Biochemist: This site on a DUF3077 domain-containing protein mixes greasy helical surface with charged side chains. How does a nanobody cover one while accommodating the other?

The target: MSKETGKTVGVVDFIRSEQSPTGLFRIAPGVPCDYALEQASTVLGCVHKLIQAGLLDEDGEMMWAAYFLCEFAKSIVDDVGLGMQKA

The starting nanobody: QVQLQESGGGLVQPGGSLRLSCAASGRISSNSLASWFRQAPGKEREFVAVAIGRSGLTFYADSVQGRFTVSRDDAKNTVYLQMNSLKPEDTAVYYCAIFRLKSRRDLSRYWGQGTQVTVSS

Computed backbone of the complex, before any changes:
């Protein structure tokens, strides 16, 4: 058994608005934390690339994409943190 | 409508530090991108740093990574850029920018007037 046996808790939600203070998405429970962290790492790499390209392009859709992907990555890390504490 | 005012620029020797501030006239919402750009004479404006949302997730241009830190203080409606280990190539006018993402049809871009940073021995 390794530290990688921890699972996501599935309580972190994200993508909120004034019309919907409940997050539109939620981290699925029971996902292996090592897999979830790999996805978060990949997403952050994508954000880094979008920032470099999107700000040069000044495209509003790229700004939205960076925002959404940061919400995904942050939410994965936060939920994984909870799962690792339980493990 | 948000007005932005930068401060903290000046003349500094290579290796020195400066802290730029950007005061916003209104609340910086949690889904805003708070960013810094710079423009050296004869060059296009370039990205320096961004803080995305309220979470503290930050990203930097490769040329400043590890030397600059962007942050925000929501209680003061202020964005900061801590610049350490300054080099002559960092000489530029630095602009604060807030990109407010309310909806697809309601995306607003606010820019400050700029503050001069000069790194020279």
């Amino acid at each position: 058994m390794s530290k990688e046996t921890g699972k996501t808790v599935g309580v972190v939600d994200f993508i909120r608005s004034e019309q919907s203070p409940t997050g539109l998405f939620r981290i699925a429970p029971g996902v292996p934390c090592d897999y979830a962290l790999e996805q978060a790492s990949t997403v952050l790499g994508c954000v880094h690339k979008l920032i470099q390209a999107g700000l040069l392009d000044e495209d509003g859709e790229m700004m939205w994409a960076a925002y959404f992907l940061c919400e995904f990555a942050k939410s994965i890390v936060d939920d994984v943190g909870l799962g690792m504490q339980k493990a | 409508q948000v007005q932005l005012q930068e401060s903290g620029g000046g003349l500094v020797q290579p290796g020195g530090s400066l802290r730029l501030s950007c005061a916003a006239s209104g609340r910086i919402s949690s889904n805003s991108l708070a960013s810094w750009f710079r423009q050296a004479p004869g060059k296009e404006r370039e990205f320096v740093a961004v803080a995305i949302g309220r979470s503290g997730l930050t990203f930097y241009a490769d040329s400043v990574q590890g030397r600059f830190t962007v942050s925000r203080d929501d209680a003061k409606n202020t964005v900061y850029l801590q610049m350490n280990s300054l080099k002559p190539e960092d000489t530029a006018v630095y602009y604060c920018a807030i990109f407010r993402l309310k909806s697809r049809r309601d995306l607003s871009r606010y820019w400050g007037q700029g503050t001069q940073v000069t790194v020279s021995s």

Structural biologist: Every structure and binding outcome here is computed rather than measured. Numbering runs sequentially along each chain, without an antibody scheme. Each variant mutates the nanobody, starting from the best design so far, and is judged against that design. Only improvements carry forward.

Biochemist: Should I worry about glycine in place of Leu33?

Structural biologist: Yes, predicted binding is far worse. This CDR1 leucine rests against target Met63. Glycine removes the side chain and may loosen the loop, and no reliable complex emerges.

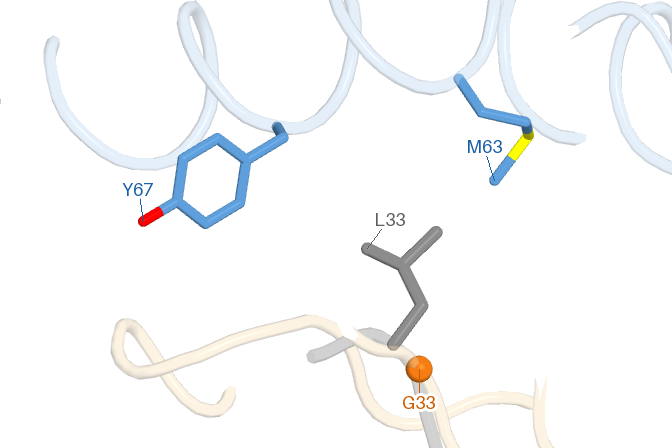
Glycine in place of Leu33 near target Met63 and Tyr67, with old side chains gray, new ones orange and target residues blue. These views use one predicted model apiece and draw its polar contacts as dashes; a bond that most other predictions lack is treated as absent in the text.

Biochemist: How do arginine in place of Leu57, leucine in place of Lys102 and threonine in place of Arg109 change affinity?

Structural biologist: They lower it sharply in the prediction. Leu57 touches target Cys70, Lys102 grazes target Trp64, and Arg109 hydrogen-bonds to target Glu58's backbone. The variant cannot be placed confidently, and no single mutation takes the blame.

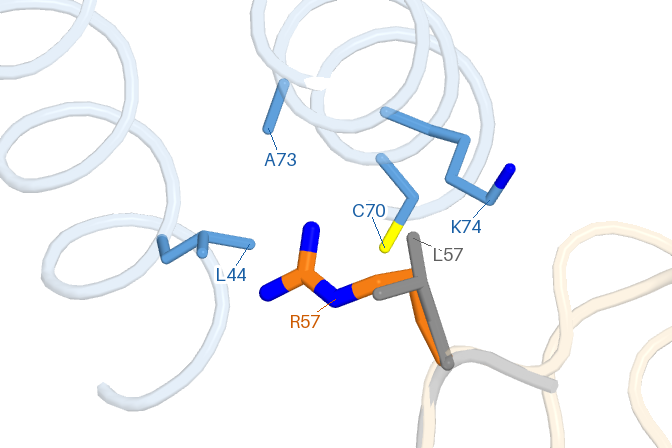
Arginine in place of Leu57, overlaid on the earlier pose near target Cys70 and Lys74.

Biochemist: Would tryptophan in place of Leu57 leave binding unaffected?

Structural biologist: No, predicted binding rises, making this the best design so far. The CDR2 leucine reaches only target Cys70. Tryptophan also covers target Leu44, Ala73, Lys74 and Val77, and hydrogen-bonds to Cys70's backbone. Its broad ring apparently suits this largely nonpolar patch.

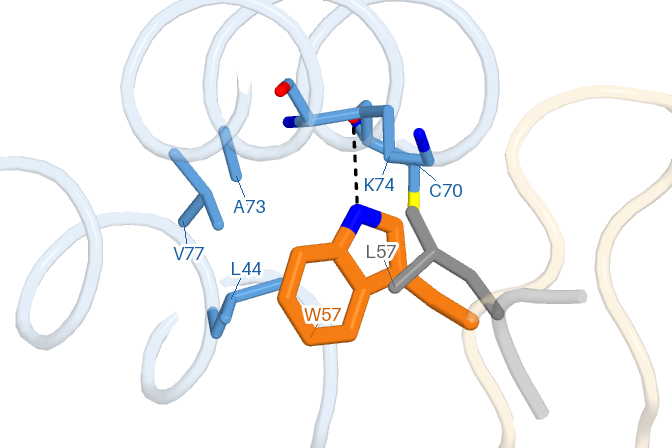
Tryptophan in place of Leu57 among target Leu44, Cys70, Ala73, Lys74 and Val77.

Biochemist: I'm worried arginine in place of Trp57 might wreck binding. Should I be?

Structural biologist: Yes, a large loss is predicted, with no dependable pose. A flexible, charged side chain probably cannot replace the ring against target Leu44, Ala73 and Val77.

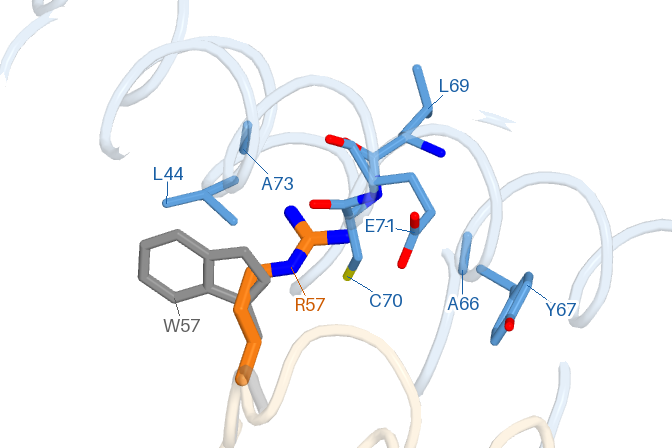
Arginine in place of Trp57, overlaid on the earlier pose near target Leu44, Cys70 and Ala73.

Biochemist: What happens with lysine in place of Leu33, tyrosine in place of Ser35, glutamate in place of Gly53 and histidine in place of Leu101?

Structural biologist: Expected affinity falls steeply, leaving no convincing complex. Both leucines contact target Met63, and Leu101 also meets target Trp64 and Tyr67, so polar replacements plausibly hurt. Ser35 and Gly53 contribute little contact, though larger residues could crowd them.

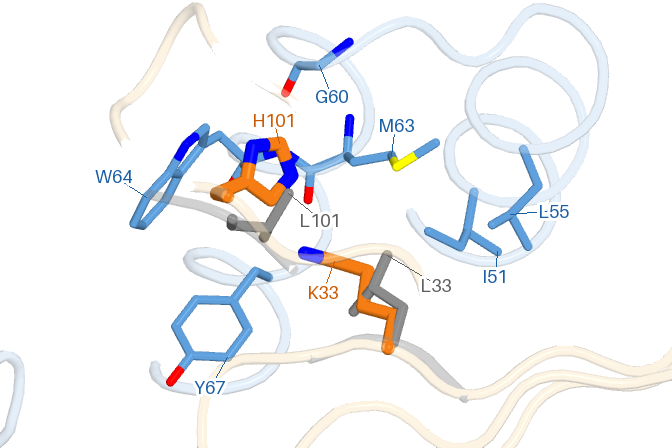
Histidine in place of Leu101 and lysine in place of Leu33, overlaid on the earlier pose near target Met63.

Biochemist: Is binding unchanged with valine in place of Leu33, tyrosine in place of Phe59 and leucine in place of Phe99?

Structural biologist: No, modelled binding drops greatly, and the pose is uncertain. Phe59 nestles among target Leu44, Val47, His48, Ile51 and Cys70, where a hydroxyl may fit poorly. Alternatively, shrinking the other two residues could uncover target Met63.

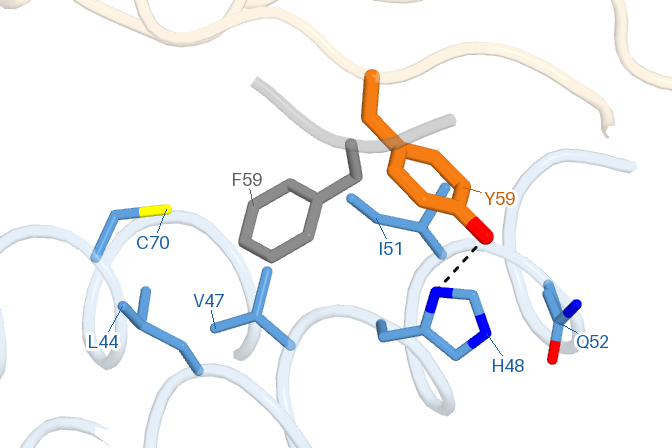
Tyrosine in place of Phe59 near target Val47, His48 and Ile51.

Biochemist: Is arginine in place of Leu101 cause for concern?

Structural biologist: Yes, predicted binding is much weaker. The CDR3 leucine spans target Met63, Trp64 and Tyr67, while arginine keeps only Trp64. That hydrophobic cluster seems a poor home for charge.

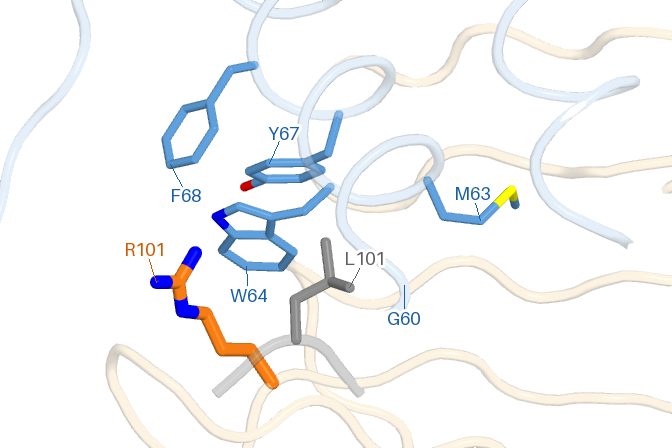
Arginine in place of Leu101 near target Met63, Trp64 and Tyr67.

Biochemist: How does affinity respond to threonine in place of Ile52, asparagine in place of Leu101, proline in place of Arg105 and valine in place of Leu107?

Structural biologist: It is predicted to plunge, with no trustworthy pose. Ile52 contacts target Ile51, Tyr67 and Cys70, both leucines touch target Met63, and Arg105 pairs with target Glu61. Reduced hydrophobic coverage is one possible cause.

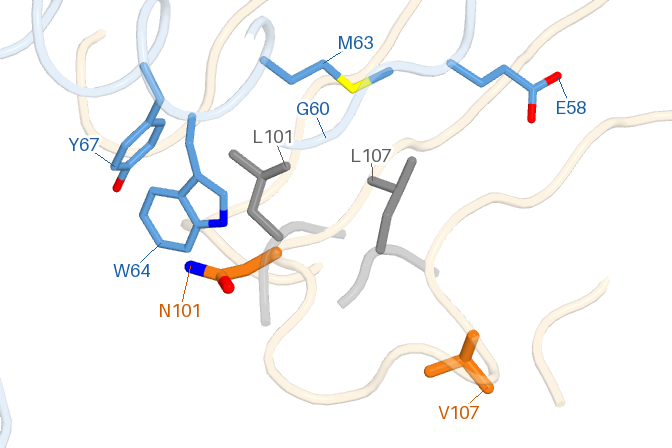
Asparagine in place of Leu101 and valine in place of Leu107, overlaid on the earlier pose near target Met63.

Biochemist: Are tyrosine in place of Gly53, proline in place of Phe59 and tyrosine in place of Leu101 neutral together?

Structural biologist: No, computed binding is far poorer, and no clear arrangement emerges. Proline removes the aromatic ring beside target Ile51 and may distort the backbone. Either tyrosine could also crowd the interface.

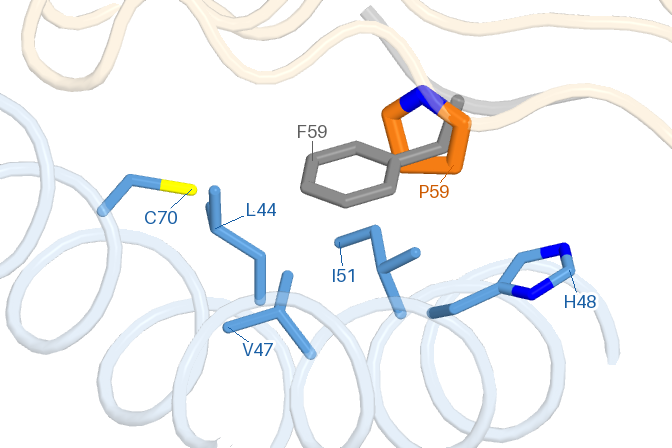
Proline in place of Phe59, overlaid on the earlier pose near target Val47 and Ile51.

Biochemist: Should I worry about lysine in place of Arg54, valine in place of Phe99 and alanine in place of Leu101?

Structural biologist: Yes, predicted binding worsens greatly, without a credible pose. Arg54 forms a salt bridge with target Glu71. Phe99 and Leu101 together cover target Leu55, Met63, Trp64 and Tyr67, which shorter side chains probably leave exposed.

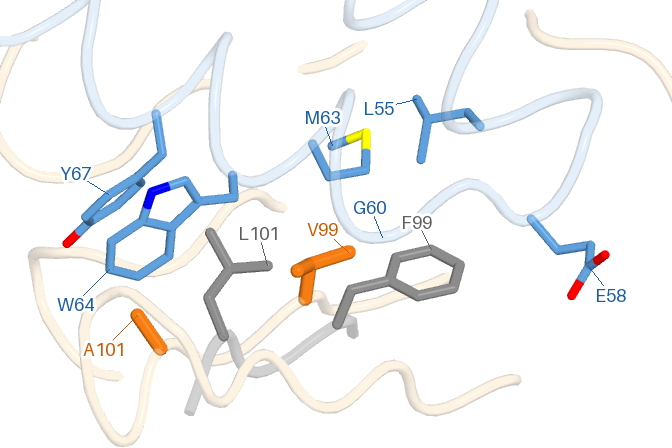
Alanine in place of Leu101 and valine in place of Phe99 near target Leu55 and Met63.

Biochemist: How do lysine in place of Arg54, valine in place of Trp57 and tyrosine in place of Arg105 affect affinity?

Structural biologist: Modelled affinity is much lower. Valine retains only target Cys70 from tryptophan's patch, and the salt bridges to target Glu71 and Glu61 disappear. Any of these losses could matter.

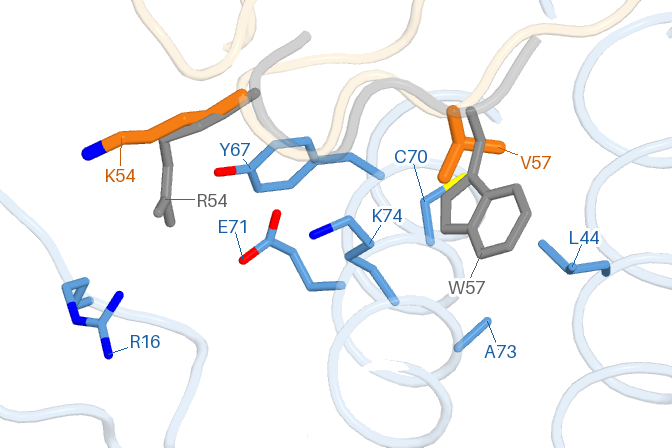
Valine in place of Trp57 and lysine in place of Arg54 near target Cys70 and Glu71.

Biochemist: Would lysine in place of Ile52, isoleucine in place of Arg54 and lysine in place of Arg109 leave binding alone?

Structural biologist: No, a steep drop is predicted, with placement unresolved. Position 52 would bring charge to target Ile51, Tyr67 and Cys70. The arginines that pair with target Glu71 and Glu58 also go.

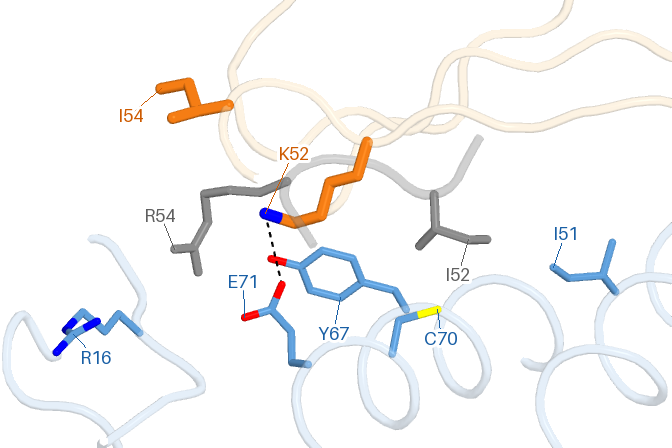
Lysine in place of Ile52 and isoleucine in place of Arg54 near target Tyr67 and Glu71.

Biochemist: Might valine in place of Ile52, glycine in place of Arg105 and serine in place of Arg109 wreck binding?

Structural biologist: No, predicted binding improves, and all three carry forward. Valine keeps target Tyr67 and Cys70 but loses Ile51. Two salt bridges become hydrogen bonds: Gly105 to target Glu61, backbone to backbone, and Ser109 to target Glu58. Those charges seem dispensable, though no mutation earns separate credit.

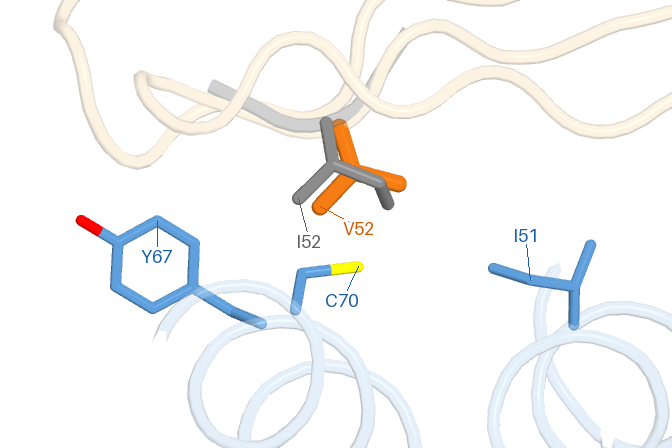
Valine in place of Ile52 near target Ile51, Tyr67 and Cys70.

Biochemist: How does affinity change with leucine in place of Asn31, phenylalanine in place of Leu33, leucine in place of Lys102 and glycine in place of Asp106?

Structural biologist: It is expected to rise, giving a new best design so far. Phe33 reaches beyond target Met63 to Leu55, Ala66 and Tyr67. Leu31 keeps the contact with target Tyr67. Leu102 preserves a backbone hydrogen bond to target Trp64, and Gly106 adds another. Broader packing may help, but the four come together.

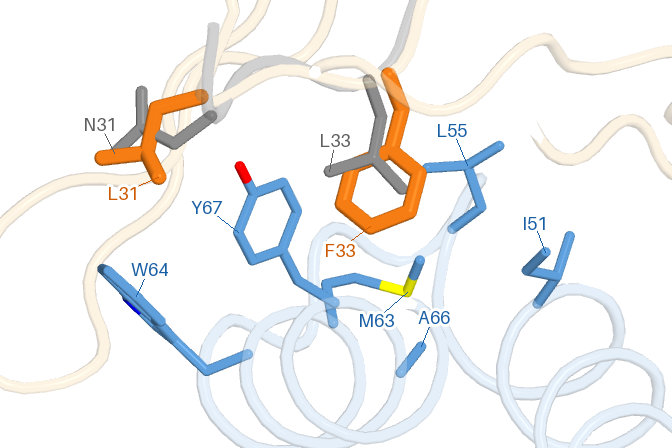
Phenylalanine in place of Leu33 and leucine in place of Asn31 near target Met63 and Tyr67.

Biochemist: Is it true that phenylalanine in place of Leu107 would leave binding unaffected?

Structural biologist: Yes, predicted binding is essentially unchanged, so leucine stays. Both lie against target Glu58, Gly60 and Met63, suggesting that extra bulk adds little.

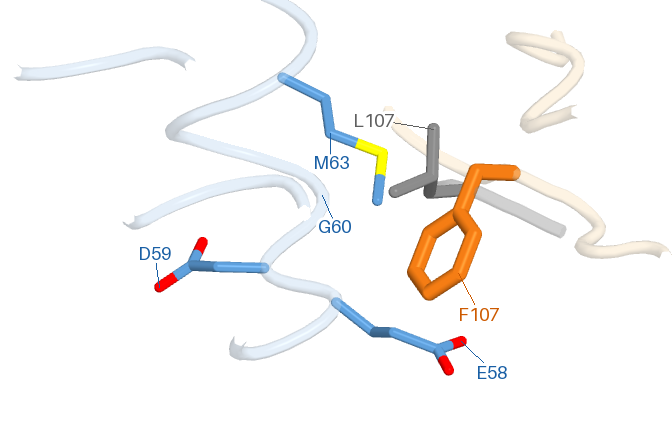
Phenylalanine in place of Leu107 near target Glu58, Gly60 and Met63.

Biochemist: Should arginine in place of Leu101 worry me in this background?

Structural biologist: Yes, computed binding is far worse. Arginine keeps target Trp64 and Tyr67 but again loses Met63, suggesting that nonpolar contact matters.

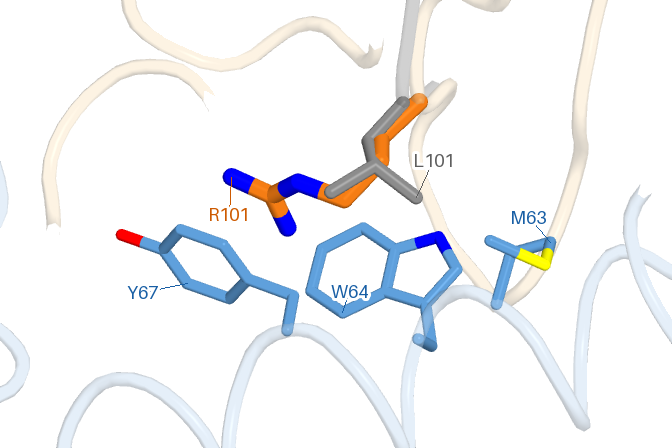
Arginine in place of Leu101 beside target Met63, Trp64 and Tyr67.

Biochemist: What follows from asparagine in place of Leu31, glutamate in place of Ser35, methionine in place of Leu101 and valine in place of Leu107?

Structural biologist: Much lower predicted affinity, which the contacts don't fully explain. Asn31 and Met101 keep their predecessors' partners, while Val107 loses target Glu58. Glu35 may put unfavorable charge near target Leu55 and Met63.

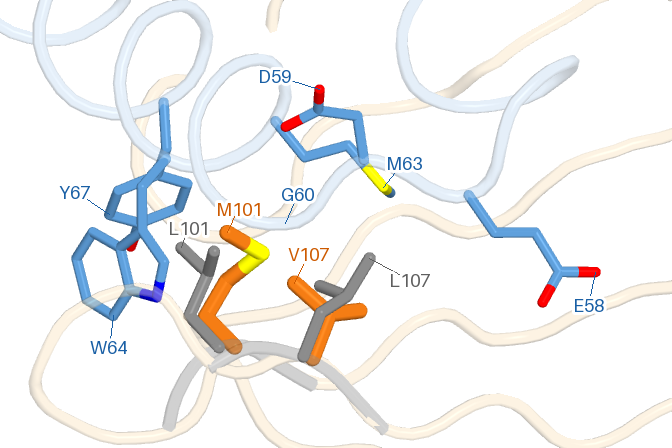
Valine in place of Leu107 and methionine in place of Leu101 near target Glu58 and Met63.

Biochemist: Which design comes out best?

Structural biologist: The one combining Leu31, Phe33, Val52, Trp57, Leu102, Gly105, Gly106 and Ser109. It is predicted to bind far better than the start, with a confidently modelled interface.

Its sequence: QVQLQESGGGLVQPGGSLRLSCAASGRISSLSFASWFRQAPGKEREFVAVAVGRSGWTFYADSVQGRFTVSRDDAKNTVYLQMNSLKPEDTAVYYCAIFRLLSRGGLSSYWGQGTQVTVSS

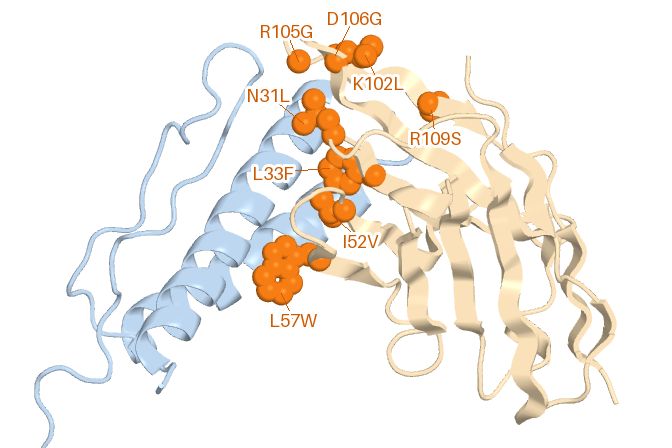
The final complex, with the target pale blue, the binder pale orange and changed side chains as orange spheres.

Biochemist: So what does this target want?

Structural biologist: The predictions favor broad hydrophobic coverage. The binder's aromatic Trp57 and Phe59 cover the surface around target Leu44 and Cys70, Phe33 and Phe99 meet target Leu55, and Leu101 spans target Met63, Trp64 and Tyr67. Binder position 52 suits a branched nonpolar residue, and 107 accepts leucine or phenylalanine. Near target Glu58 and Trp64, hydrogen bonds from serine or the backbone seem sufficient.

Avoid arginine at binder positions 57 and 101, and glycine at 33. Shrinking Phe99, altering Phe59 or adding charge at 35 or 52 also looks risky, though that evidence comes only from combined mutations.